# A nanobody against a DUF3368 domain protein

The target, a DUF3368 domain-containing protein from Bacteroidota: MPDQEKQIEQIDWIKVKAPQDQGMIVQLLEKIGLGEAESIVLAMEEQAKYLIIDEYKGRMIADSYGIKIVGILGVLIQAKQKGAISAAKPHIDQLIEIGFRLDKKLIERVLKGLGEL

The starting nanobody: QVQLVESGGGLVQAGGSLRLSCAVSGRIDSLSEMGWFRQAPGKEREFVATIAWFDGSTLYADSVKGRFTISRDTAKNMVFLQMNSLKIEDTALYYCAVETLDFDDDDGFYLFKAYWGQGTQVTVSS

Co-folded model of the target and the binder:
Amino acid sequence: MPDQEKQIEQIDWIKVKAPQDQGMIVQLLEKIGLGEAESIVLAMEEQAKYLIIDEYKGRMIADSYGIKIVGILGVLIQAKQKGAISAAKPHIDQLIEIGFRLDKKLIERVLKGLGEL
Amino acid sequence: QVQLVESGGGLVQAGGSLRLSCAVSGRIDSLSEMGWFRQAPGKEREFVATIAWFDGSTLYADSVKGRFTISRDTAKNMVFLQMNSLKIEDTALYYCAVETLDFDDDDGFYLFKAYWGQGTQVTVSS
């Protein structure tokens, strides 16, 4: 059976890429984890308009390079406000179940603001 | 819009103490986390400490654990950094920062946004 990494690579709307600037990755590894460092370097190489990072230090570093940081919980807030979903909590639970690491305190503040606590 | 003003920096001998203050003004109408960062000459800005505005939970860089304490006064909209047992390598420009998650009308998304103060200089001499 394919593991989760192989299943992600088979999804046709997701591209898996590795960043090329290893020197910048090594520099960032002093401050943040490998996944965050690679994401920031790749975003700069691809001139990405937006980046999703779920860890505070990584977000603050990405911001210092001028990268706009979309909050995945903010996507759910917006979807509920537009009526595309009736509640955010089930979708947050699904994201956690598939392996997203979301700040528990941020989740609580978002759900309280949406009236779902 | 959020504005931050740091104060309390100065010159201190190694082993000494300083207390930094950050006054936060403007509207913080979203989920906020506040922190201290620092930048030594010729180096990139680095994380020092953060405090969640709502419940006061904290996180520290390893290099300052046990020596620095972040705190907040929610009634006065202030954040503090108590710095004890200062070392020469703590010399840096110290920045207060706040992160929000707010809707951005131009982009049409909720974006994390960081607001930074202008910094207060801390110089530790031997």

The target site includes helices bearing Y56, R59, M60 and D63, L73 to Q78, and K105 to V110, along with loop residues Y50, K68 to G71 and D103. Numbering runs sequentially along each chain, not by an antibody scheme. All structures and binding outcomes here are computed predictions, not measurements.

## The flanks of the site

Is the interaction likely to be reinforced by T to L at position 50 and G to H at position 108? No, it is predicted to be undermined. Binder T50 rests against target Y56, and the backbone of binder G108 hydrogen-bonds to target Q78. The variant has no reliable pose to show which edit matters, and both are dropped.

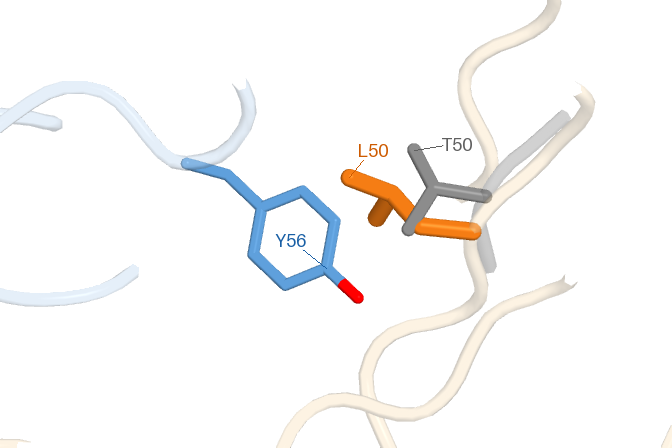
T to L at position 50 near target Y56, with the old side chain gray, the new one orange and target residues blue. These views use one predicted model apiece and draw its polar contacts as dashes; the text counts only contacts that most of the models share.

What effect do F to Y at position 109 and A to F at position 114 have on affinity? Predicted affinity increases, and both edits are kept. Binder Y109 holds on to target Y50 and adds V70. Where binder A114 meets target M60 and D63, F114 also reaches Y56 and R59. The ring plausibly covers more of this helix, though the edits share the credit.

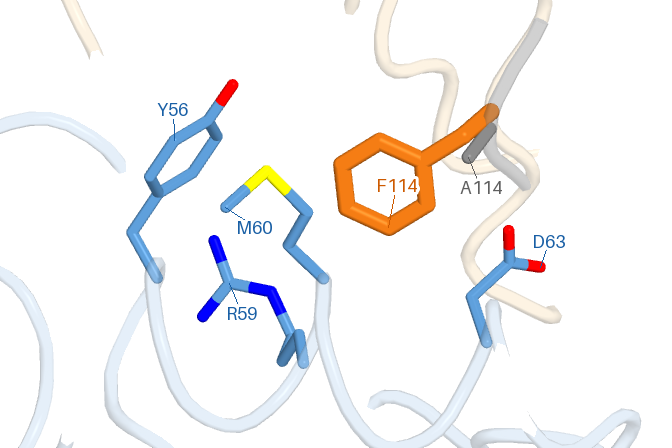
A to F at position 114, with target Y56, R59, M60 and D63.

## CDR3 and the target loop around I69

Would L to A at position 101 and F to Y at position 112 hurt the binder's grip? Yes, predicted binding weakens greatly, so neither is kept. Binder L101 only grazes target G71, G74 and I77, and alanine makes no lasting contact. Binder Y112 preserves the backbone hydrogen bond to target I69 but trades L106 for V70, and the pose shifts.

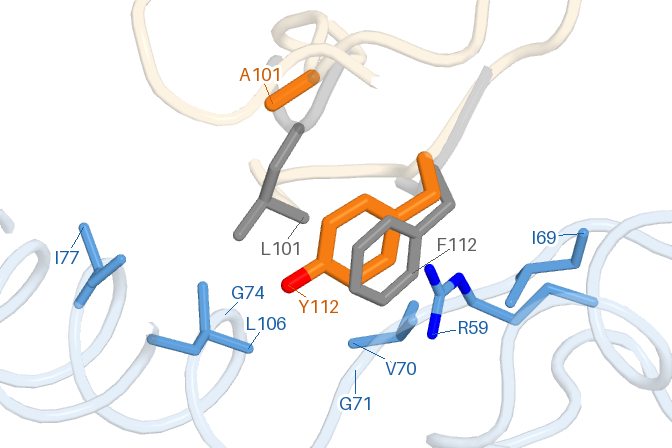
F to Y at position 112 and L to A at position 101, with target R59, I69, G71 and I77.

Are L to Y at position 101 and F to Y at position 112 predicted to strengthen or weaken binding? They are predicted to strengthen it, and both carry forward. Binder Y101 lies against target L73 and L106, hydrogen-bonds to the backbone of G74, and uses its own backbone to bond with R109. Binder Y112 again keeps the bond to target I69. This variant differs from the previous one only at 101, so tyrosine beats alanine there, probably by filling space between the helices.

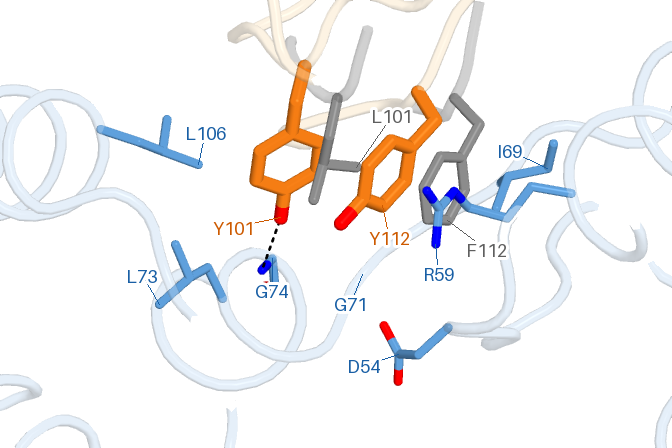
F to Y at position 112 and L to Y at position 101, with target I69, L73, G74 and L106, the old binder laid onto the new pose.

How would G to R at position 35, D to E at position 107, Y to K at position 112 and F to Y at position 114 change engagement? Modelled engagement weakens sharply, no dependable pose emerges, and the edits are discarded. In the best design so far, binder G35 skims target Y56, D107 forms a salt bridge with target K68, and the rings at 112 and 114 both meet target R59. Lysine beside that arginine may be repelled, but no edit is isolated.

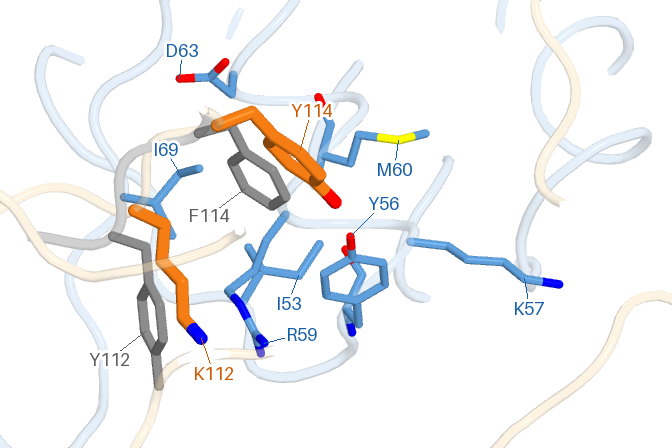
Y to K at position 112 and F to Y at position 114, with target Y56, R59, M60 and I69, the variant laid onto the earlier pose.

Would D to W at position 107 and Y to H at position 112 bind weaker or stronger than the best design so far? Much weaker, by prediction, so both are set aside. Tryptophan cannot reproduce binder D107's salt bridge to target K68, and histidine offers target I69 a smaller, more polar ring. Either could matter, but the pose is too uncertain to tell.

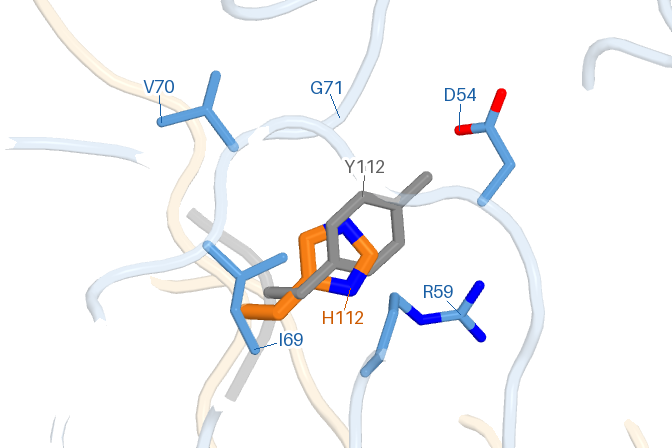
Y to H at position 112, with target R59, I69, V70 and G71.

## Packing around target V70, I77 and M60

Is the interaction likely to be reinforced by F to L at position 54 and L to I at position 111? No, it is predicted to be badly undermined, and neither stays. Binder F54 sits against target R101 and D103, whereas leucine just brushes R109. Binder L111 nestles among target Y50, K68 and V70, whereas isoleucine only grazes I69 and V70, perhaps because it branches closer to the backbone. The backbone bonds from binder D29 and Y101 to target R109 also disappear.

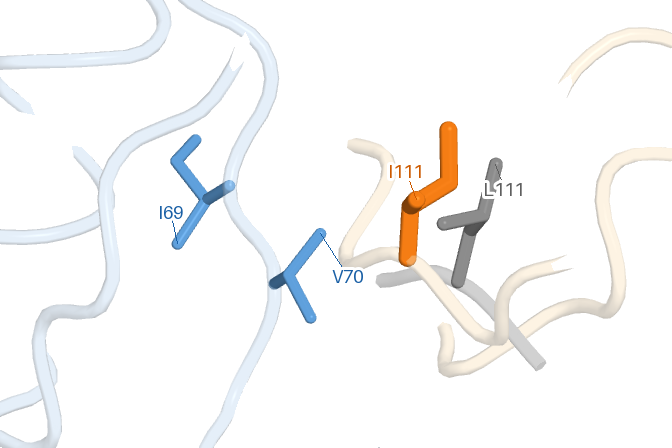
L to I at position 111, with target I69 and V70, the old binder laid onto the new pose.

What happens to affinity with Y to L at position 101, Y to F at positions 109 and 112, and F to I at position 114? Predicted affinity falls steeply, and the edits are dropped. The new phenylalanines retain their predecessors' contacts. Binder L101, however, gives up tyrosine's packing and hydrogen bonds, and I114 no longer reaches target Y56 or R59. Losing those two rings is the likeliest explanation.

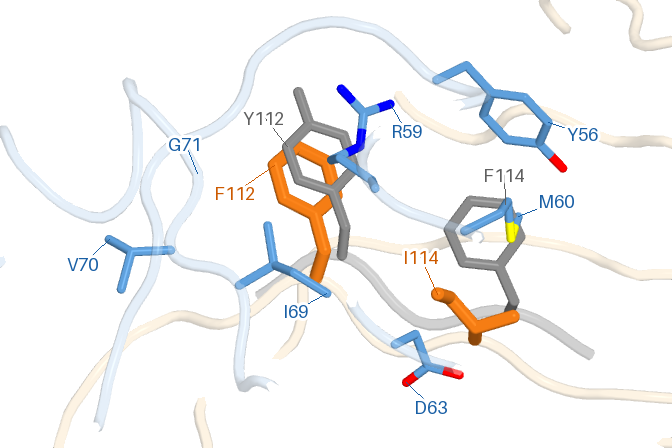
Y to F at position 112 and F to I at position 114, with target Y56, R59, M60 and I69.

Would Y to F at position 110 and F to T at position 114 hurt the binder's grip? Yes, they are expected to loosen it, so neither is adopted. Binder F110 keeps target I77 but loses the target's V110. Binder T114 meets only target M60, suggesting that threonine is too short to span the helix face as the ring does.

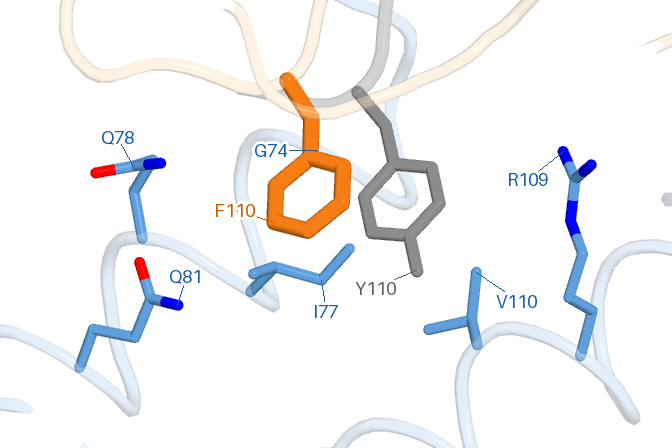
Y to F at position 110, with target I77, Q78, Q81 and V110.

Are T to L at position 50, G to Y at position 108, L to F at position 111 and Y to F at position 112 predicted to strengthen or weaken binding? They are predicted to weaken it greatly, and none is kept. Binder L50 still meets target Y56, Y108 merely brushes target I77, and F112 keeps its bond to target I69. Binder F111 retains target K68 but loses Y50 and V70, hinting that leucine fits better. The pose also moves, and binder Y101 loses its hydrogen bonds.

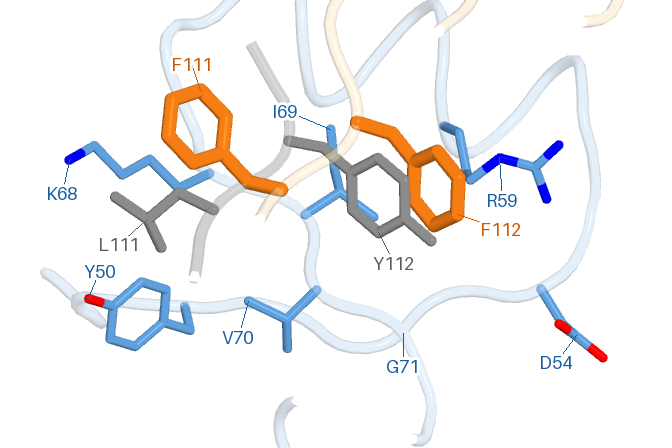
Y to F at position 112 and L to F at position 111, with target Y50, K68, I69 and V70.

## Around target Y56, R59 and D103

How would E to T at position 33 and E to N at position 99 change engagement? Modelled engagement drops sharply, with no trustworthy pose, and both edits are discarded. Both binder glutamates lie against target Y56, and E99 also forms a salt bridge with target R59. Neutral asparagine cannot replace that charge pairing, which may explain the loss.

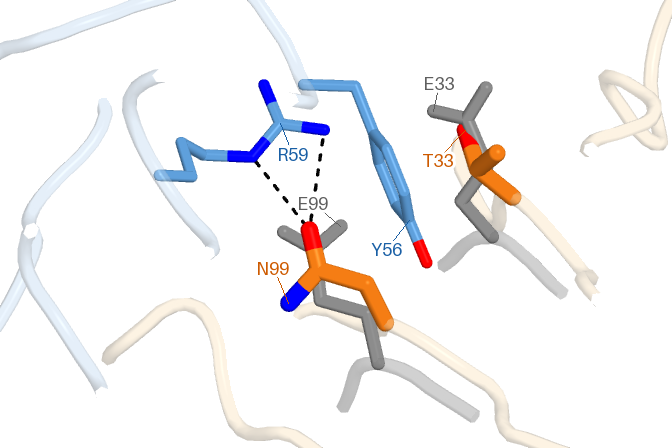
E to N at position 99 and E to T at position 33, with target Y56 and R59.

Would D to A at position 102 and F to I at position 114 bind weaker or stronger than the best design so far? Weaker, the prediction says, so neither carries forward. Alanine removes binder D102's salt bridge to target R109, and binder I114 again keeps target M60 and D63 while missing Y56 and R59. Both losses could contribute.

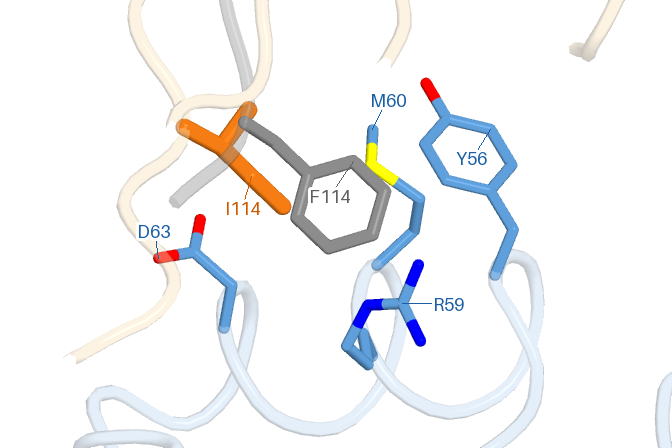
F to I at position 114, with target Y56, R59, M60 and D63.

Is the interaction likely to be reinforced by I to T at position 28, S to V at position 32, E to I at position 33 and F to S at position 54? Yes, it is predicted to be reinforced, and all four are kept. Binder S54 replaces the ring's packing on target R101 and D103 with a hydrogen bond to D103 and contact with K105; a small hydroxyl may suit this charged patch. Binder I33 still meets target Y56, so that contact needs no acid. Binder V32 grazes target D103, while position 28 has no lasting contact before or after. No single edit can be credited.

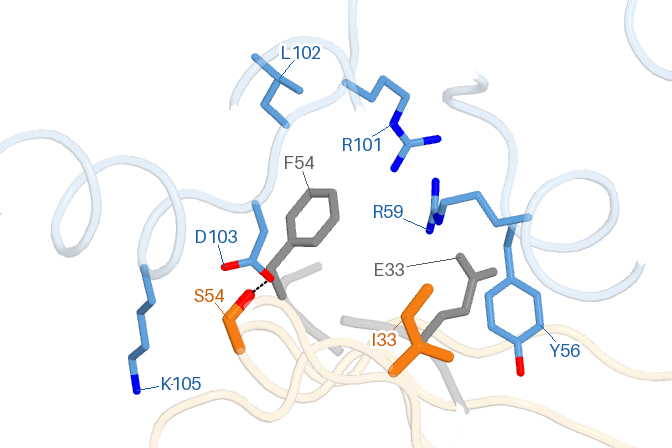
F to S at position 54 and E to I at position 33, with target Y56, R101, D103 and K105.

## Backbone bonds to target I69, G74 and R109

What effect do S to V at position 30 and Y to P at position 112 have on affinity? Predicted affinity decreases greatly, no credible pose remains, and both are dropped. Binder S30 only skims target R109, while Y112 lies against target R59 and I69 to G71 and pairs backbones with I69. Proline lacks both an aromatic ring and a backbone NH, making it the likelier cause.

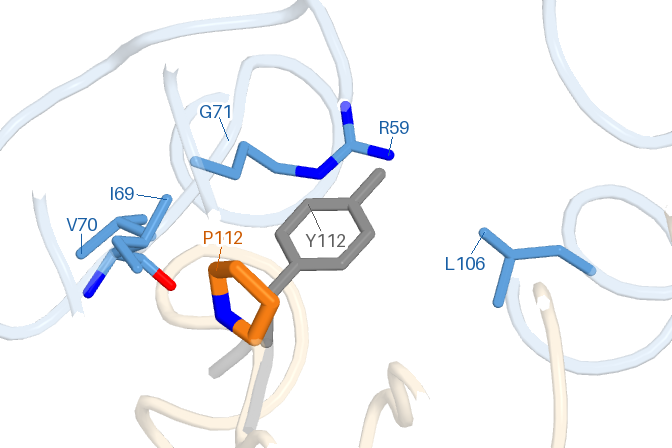
Y to P at position 112, with target R59, I69, V70 and G71, the variant laid onto the earlier pose.

Would Y to F at position 101 and G to F at position 108 hurt the binder's grip? No, predicted binding holds about steady, and the best design so far stands. Binder F101 loses tyrosine's hydrogen bonds but keeps target L73 and L106 and adds I77. Binder F108 only brushes target Q78, losing glycine's backbone bond. The ring at 101 may matter more than its hydroxyl, unless the edits offset each other.

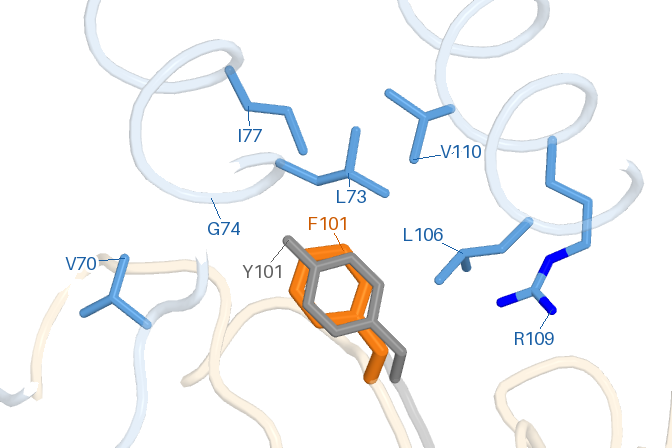
Y to F at position 101, with target L73, G74, I77 and L106.

## What the target wants

The best design overall: QVQLVESGGGLVQAGGSLRLSCAVSGRTDSLVIMGWFRQAPGKEREFVATIAWSDGSTLYADSVKGRFTISRDTAKNMVFLQMNSLKIEDTALYYCAVETYDFDDDDGYYLYKFYWGQGTQVTVSS

It carries T28, V32, I33, S54, Y101, Y109, Y112 and F114. It is predicted to bind far better than the starting nanobody, with moderate confidence in the modelled interface.

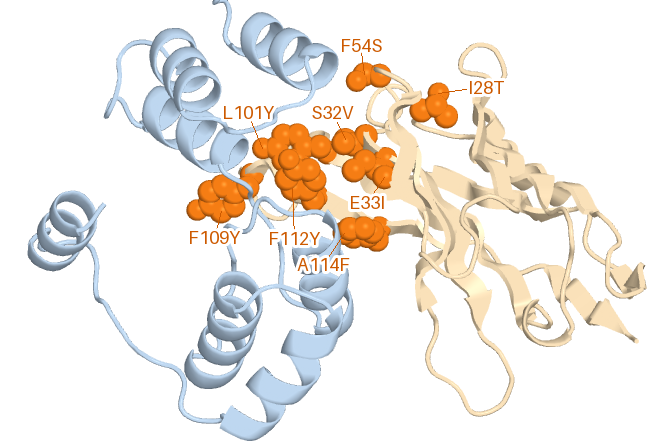
The final complex, with the target pale blue, the binder pale orange and side chains that differ from the start as orange spheres.

The predictions favor an interface carried mainly by an aromatic-rich CDR3. The binder does best with a ring at 101 against target L73 and L106, phenylalanine at 114 across target Y56 to D63, and tyrosine or phenylalanine at 112, pairing backbones with target I69. Binder L111, Y109 and Y110 complete the packing around target Y50, V70 and I77.

They also favor keeping binder E99, D102 and D107 opposite target R59, R109 and K68, with serine at 54 beside target D103. They count against small or aliphatic side chains at 101 and 114, isoleucine or phenylalanine at 111, and lysine, histidine or proline at 112. Because edits come in groups, most of these preferences remain inferences.